# A nanobody against ubiquitin-conjugating enzyme E2 W

A glutamate stood out at the site on ubiquitin-conjugating enzyme E2 W, its negative charge lying near a helical face of leucines, lysines and glutamines. The binder was a nanobody (VHH), numbered here sequentially rather than by an antibody scheme. All structures came from prediction, and every effect on binding was computed from the modelled interface rather than measured.

Target sequence: MASMQKRLQKELLALQNDPPPGMTLNEKSVQNSITQWIVDMEGAPGTLYEGEKFQLLFKFSSRYPFDSPQVMFTGDNIPVHPHVYSNGHICLSILTEDWSPALSVQSVCLSIISMLSSCKEKMIHVDATIVNLVAEDSPTEKMSTLIIQSLNFNF

Starting nanobody: QVQLVESGGGSVQPGESLRLSCQASGRIFSELDMAWYRQAPGKQRELVARISTGGLALYGDSAWGRFTISRDNTRNTVYLQMTSLNVEDTAVYYCNGDDVRAPRPADRKDYWGRGTQVTVSS

A model of the two together, with the target as the first chain:
Amino acid sequence: MASMQKRLQKELLALQNDPPPGMTLNEKSVQNSITQWIVDMEGAPGTLYEGEKFQLLFKFSSRYPFDSPQVMFTGDNIPVHPHVYSNGHICLSILTEDWSPALSVQSVCLSIISMLSSCKEKMIHVDATIVNLVAEDSPTEKMSTLIIQSLNFNF
Amino acid sequence: QVQLVESGGGSVQPGESLRLSCQASGRIFSELDMAWYRQAPGKQRELVARISTGGLALYGDSAWGRFTISRDNTRNTVYLQMTSLNVEDTAVYYCNGDDVRAPRPADRKDYWGRGTQVTVSS
């Protein structure tokens, strides 16, 4: 608990000093709970998401940074992207099997910016609700790939 | 133009407490992120605590669990409550104000007080 909170203090100071491009920490969310953060972000210029505004929700367990942060898009505008579920969950390997305590919230933010900025065509995530009701909280895309392919989505 | 004046420094024994105050002149205090830094002889200046315009308080490693930063926008004052002081806390403590109204960091002005001495000795 104390070492997790001390790590979060250092990361919050780093975010204030060197915020990822287009991202702003919602300070009221941190004041309400140091273990649940809202980060506002804007889509990068020259990308399909230019001028769009999104919110990220970060949740931290008491074992952070040994556990990864739980990260999802939240709020009124969830981006349409092949690696983003309609409920806001994000399919990135650094949030699961590739997480390391050497990574940070800043690393995750930069990866999410890169994920959005590399998108060539906005497509829905193919997790159709009839297939993934139990797995909607899962960050992996593999189950949706196996079953959604039979639903004939155009990609 | 903002002038920052620290007060409350002095000599205390280990384990004792001190409260530092920093009063700002001018009307833009509520637009400043405020901070306390300290510098001991022969060491680099280090961040002790920072409090945003909205009241989010963050602490450096040396202050964690022992010090509390607070602000009173009606009095244009920022405080540092220091407890469980030890000899390694001996330093000049500086008040800092960072004008965060400018969107780019290179365009921001910051302001410094002249410092107040804190000495912890038995």

In the starting model, the nanobody's CDR2 loop lay against that glutamate, target Glu27, and reached across to target Leu12 and Leu13. The binder's framework added contacts: Leu47 with target Leu13, Asp61 with target Lys6 and Lys10, and Trp64 with target Gln5, Lys6 and Gln9. Each variant was built on the running best, initially this design, and compared with it.

## 1. Ser52Ala/Gly55Gln

Both replacements fell in the binder's CDR2, where Ser52 hydrogen-bonded to target Glu27 and the Gly55 backbone to target Gln31. Ser52Ala/Gly55Gln was predicted to be strongly unfavorable for binding and was dropped. The variant could not be placed reliably on the target. Losing the serine hydroxyl or restricting a flexible glycine could have been responsible, but the two were not separated.

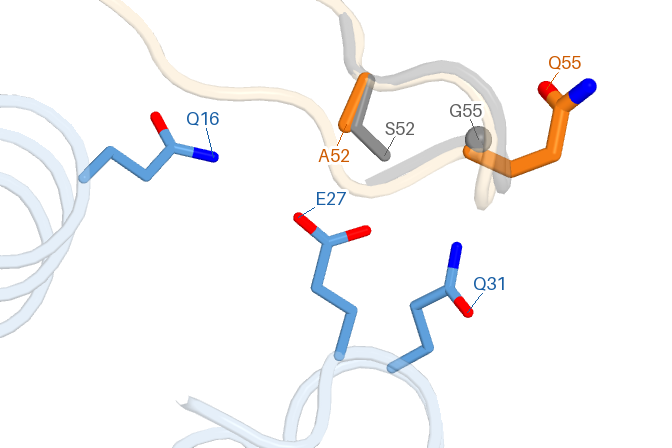
Ser52Ala/Gly55Gln laid onto the earlier pose, with old side chains in gray, new ones in orange and target Gln16, Glu27 and Gln31 in blue. Only one of the repeated predictions is pictured each time, with dashes for its possible hydrogen bonds; only those that persist from model to model count as bonds in the text.

## 2. Ser52Tyr

Binder Ser52, a hydrogen-bond partner of target Glu27, became tyrosine. Engineered into the running best, Ser52Tyr greatly loosened predicted binding. No dependable pose emerged. Tyrosine retains a hydroxyl, but at the far end of a ring, probably too distant from the backbone to reproduce the serine's bond.

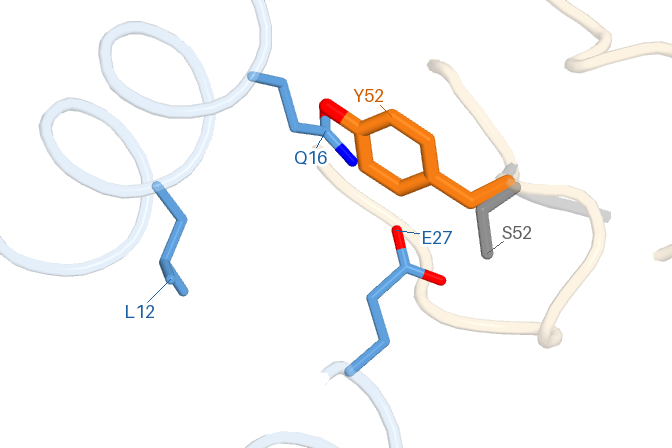
Ser52Tyr overlaid on the earlier pose, with target Leu12, Gln16 and Glu27.

## 3. Gly54Tyr/Leu58Ala

In the binder's CDR2, the Gly54 backbone hydrogen-bonded to target Gln31, while Leu58 rested against target Leu12 and Leu13. Put simply, Gly54Tyr/Leu58Ala made the modelled binder stick far less tightly. Its position on the target became uncertain. Alanine would cover less of the leucine pair and tyrosine might crowd the loop, though neither could be blamed individually.

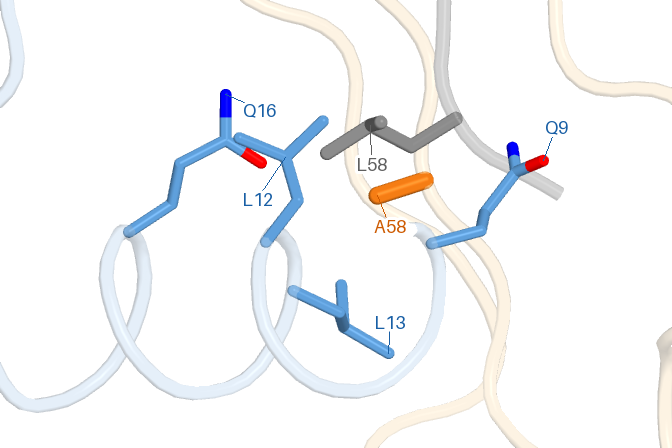
Leu58Ala, shown with target Gln9, Leu12, Leu13 and Gln16.

## 4. Leu56Asp

Binder Leu56, in CDR2, lay against target Glu27, Val30 and Gln31. With aspartate in its place, predicted binding got much worse, and no convincing complex formed. The replacement probably gave up nonpolar contact with Val30 while bringing a negative charge close to Glu27.

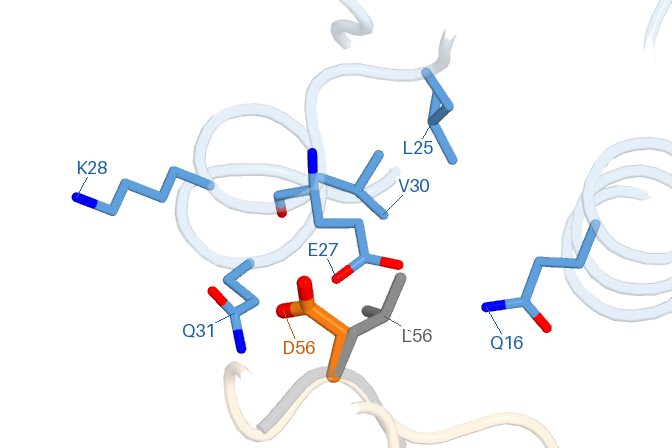
Leu56Asp on the earlier pose, among target residues including Glu27, Val30 and Gln31.

## 5. Leu58Glu

Glutamate replaced binder Leu58, which had covered target Leu12 and Leu13. Leu58Glu was computed to be highly unfavorable for binding, leaving the docking unresolved. A carboxylate pressed against two leucines would lose its water without gaining a polar partner, a plausible cause.

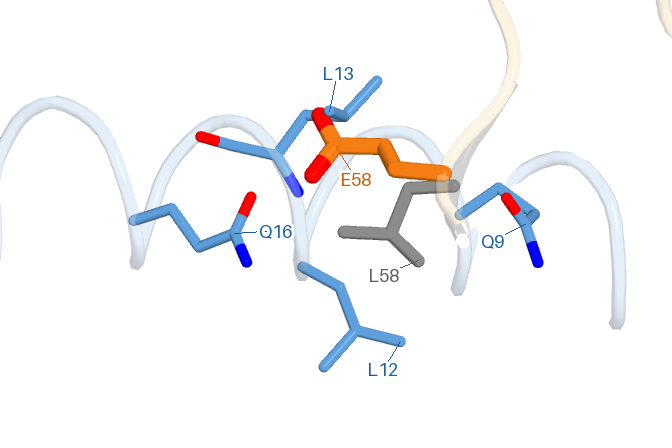
Leu58Glu superimposed on the earlier pose, facing target Gln9, Leu12, Leu13 and Gln16.

## 6. Ser52His

Histidine took the place of binder Ser52 and its hydroxyl, which bonded to target Glu27. Introduced into the running best, Ser52His sharply weakened modelled binding. There was no trustworthy pose to inspect. Histidine can donate a hydrogen bond, as tyrosine can, so the two results suggested that a donor also had to be small to fit here.

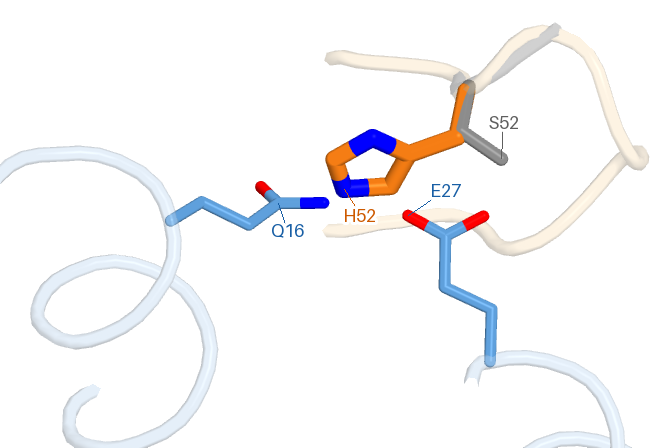
Ser52His laid onto the earlier pose, beside target Gln16 and Glu27.

## 7. Leu56His

Binder Leu56, nestled against target Glu27, Val30 and Gln31, was changed to histidine. In short, the nanobody was expected to hold the target much less tightly, and it found no well-defined position. A flat, polar ring was probably a poor substitute for a branched hydrocarbon, even without aspartate's negative charge.

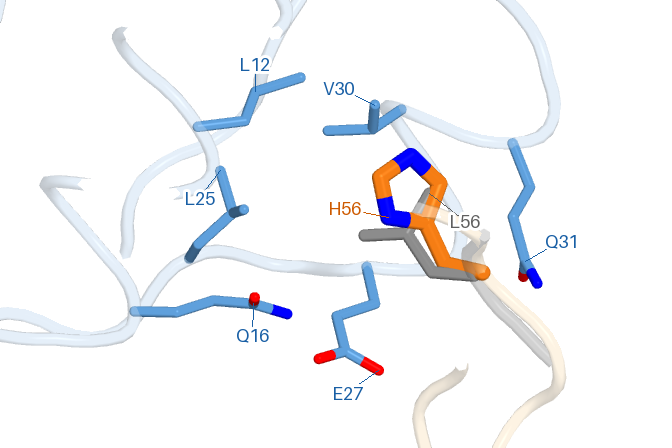
Leu56His overlaid on the earlier pose, with target residues including Leu25, Glu27, Val30 and Gln31.

## 8. Gly55Asp/Leu58Ser

This variant altered binder Gly55, whose backbone bonded to target Gln31, and binder Leu58, which contacted target Leu12 and Leu13. For Gly55Asp/Leu58Ser, computed binding got far worse. The bound arrangement was unclear. Aspartate may have strained the loop, and serine offered little to the leucine patch, but their shares of the loss were unknown.

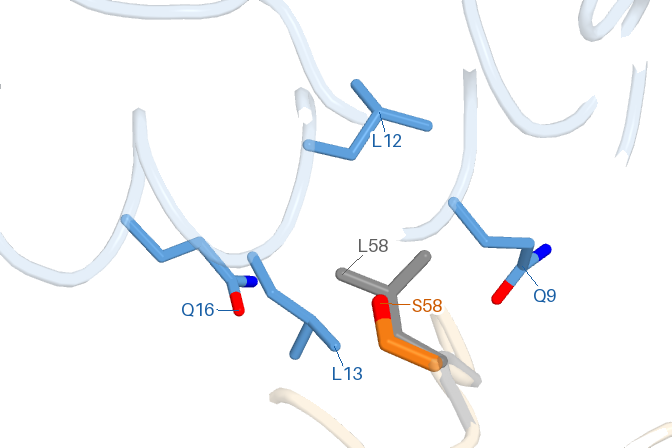
Leu58Ser on the earlier pose, opposite target Gln9, Leu12, Leu13 and Gln16.

## 9. Leu56Ser

Serine shortened binder Leu56, the side chain lying across target Glu27, Val30 and Gln31. Leu56Ser was predicted to be very unfavorable for binding and gave no reliable complex. Serine is neither bulky nor charged, so the likeliest common cause for the aspartate, histidine and serine results was the loss of leucine's nonpolar packing.

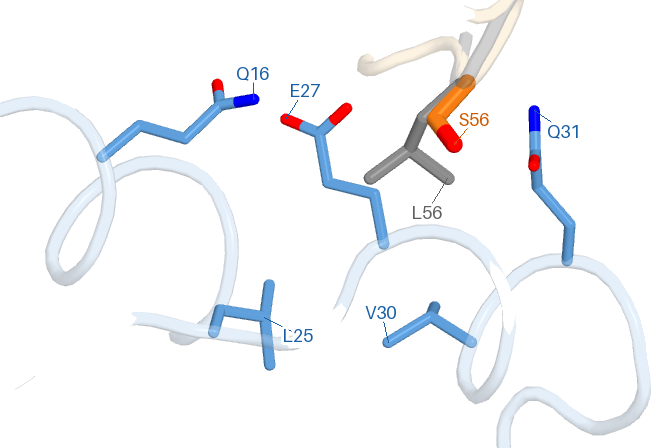
Leu56Ser superimposed on the earlier pose, near target Gln16, Leu25, Glu27, Val30 and Gln31.

## 10. Leu58Thr

Binder Leu58, in contact with target Leu12 and Leu13, became threonine. Built into the running best, Leu58Thr loosened predicted binding by a wide margin. The pose was left in doubt. Threonine has a methyl group, but it is shorter and partly polar, and probably could not cover both leucines.

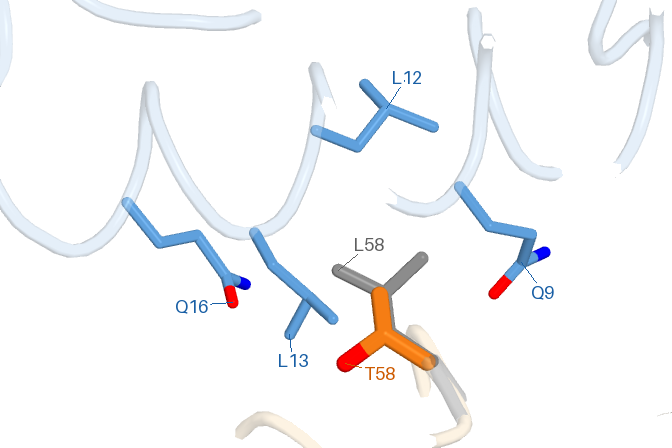
Leu58Thr laid onto the earlier pose, with target Gln9, Leu12, Leu13 and Gln16.

## 11. Leu58Met

Methionine, another hydrophobic residue, replaced binder Leu58 opposite target Leu12 and Leu13. Put simply, Leu58Met made the binder stick much less tightly in the prediction, with no credible docking. Hydrophobicity alone seemed insufficient. Leucine's compact, branched shape may have fitted the patch better than a flexible straight chain.

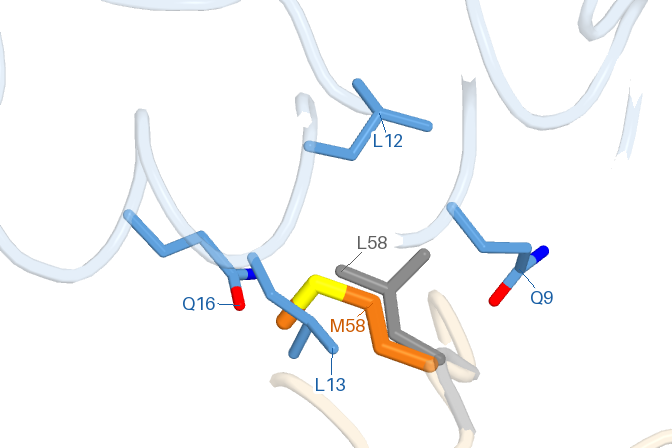
Leu58Met overlaid on the earlier pose, against target Gln9, Leu12, Leu13 and Gln16.

## 12. Gly54Ser/Asp98Glu

Binder Gly54 bonded through its backbone to target Gln31, whereas Asp98, in CDR3, had no consistent target contact. When it came to Gly54Ser/Asp98Glu, predicted binding got better, and this variant became the running best.

Ser54 kept the backbone bond and added a hydrogen bond to target Glu27, while Glu98 still made no lasting contact. A carboxylate can accept several hydrogen bonds, so a second small hydroxyl near Ser52 was a plausible source of the gain. Neither replacement was tested alone, however, and both were carried forward.

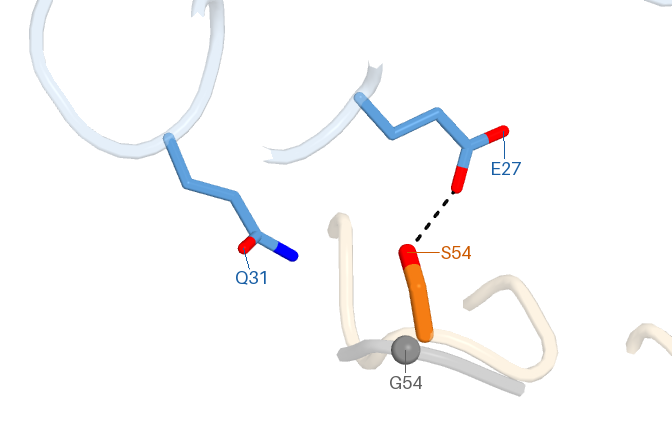
Gly54Ser, shown with target Glu27 and Gln31.

## 13. Leu58Asn

On the new running best, asparagine replaced binder Leu58 over target Leu12 and Leu13. Leu58Asn was computed to be strongly unfavorable for binding, and the nanobody could not be placed with assurance. Asparagine branches at the same carbon as leucine but ends in a polar amide. Taken with methionine, it suggested that this position needed both leucine's shape and its nonpolar surface.

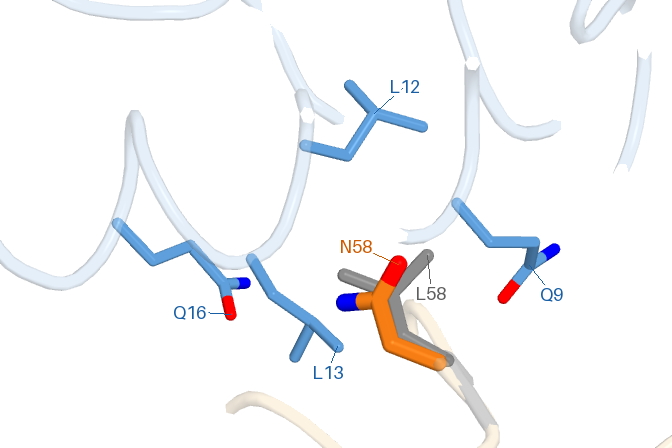
Leu58Asn on the earlier pose, beside target Gln9, Leu12, Leu13 and Gln16.

## 14. Ile28Leu

Binder Ile28, in CDR1, had no regular contact with the target. Engineered into the running best, Ile28Leu roughly preserved predicted binding and was not retained. Leucine made no persistent contact either, so this exchange of isomers probably left the interface undisturbed.

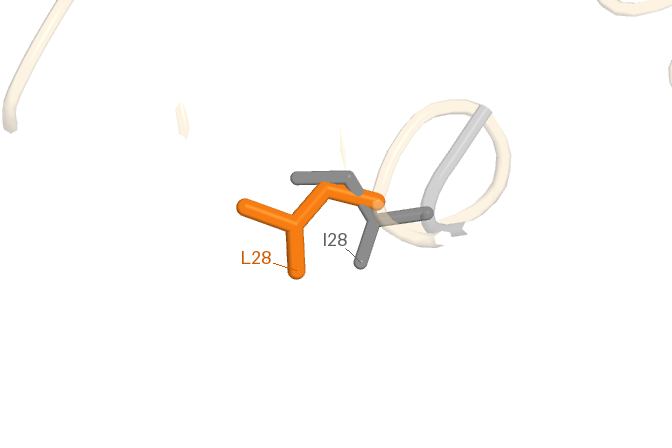
Ile28Leu, with no target residue near enough to be drawn.

## 15. Asp33Met

Binder Asp33, also in CDR1, lacked any stable contact with the target. In plain terms, Asp33Met was predicted to make the binder stick more tightly, and it was kept.

Met33 only grazed target Gln16, but binder Arg50 gained a hydrogen bond to target Asn17. The benefit may therefore have been indirect. Removing a negative charge could have freed the arginine to turn toward the target, although the contacts did not establish this.

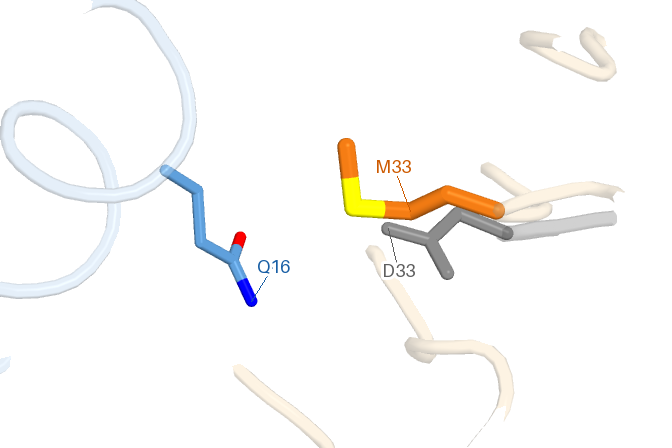
Asp33Met, shown with target Gln16.

## The best design and what the target wanted

The overall best carried Asp33Met/Gly54Ser/Asp98Glu. Its predicted binding was far better than the starting design's, with moderate confidence in the modelled interface.

Final nanobody: QVQLVESGGGSVQPGESLRLSCQASGRIFSELMMAWYRQAPGKQRELVARISTSGLALYGDSAWGRFTISRDNTRNTVYLQMTSLNVEDTAVYYCNGEDVRAPRPADRKDYWGRGTQVTVSS

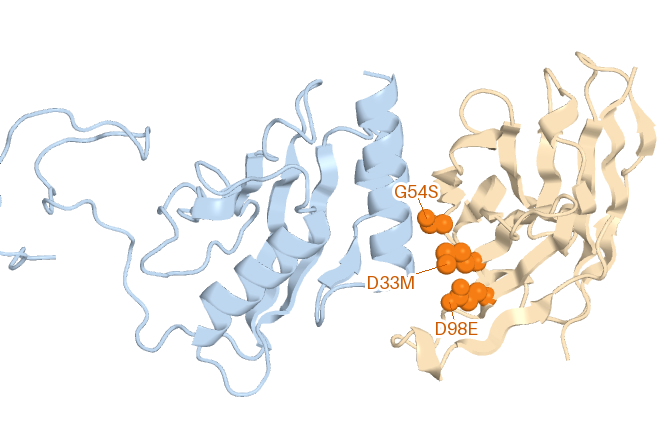
The whole final complex, with the target in pale blue, the binder in pale orange and side chains that differ from the start as orange spheres.

The predictions favored an interface centered on the binder's CDR2. Target Glu27 was best served by small hydroxyl donors, binder Ser52 and probably Ser54. Leucine was preferred at binder position 56, against target Glu27, Val30 and Gln31, and at 58, against target Leu12 and Leu13.

Methionine was favored over aspartate at binder position 33, in a model where binder Arg50 lay against target Leu13 and hydrogen-bonded to Gln16 and Asn17. Several other supporting contacts were never varied: binder Leu47 on target Leu13, the binder Tyr59 backbone bonded to target Gln9, a salt bridge from binder Asp61 to target Lys10, and binder Trp64 across target Gln5, Lys6 and Gln9.

The predictions argued against rings at binder position 52, polar or charged side chains at 56 and 58, and even methionine at 58. Binder Gly55 was changed only alongside other replacements, so its tolerance remained unknown.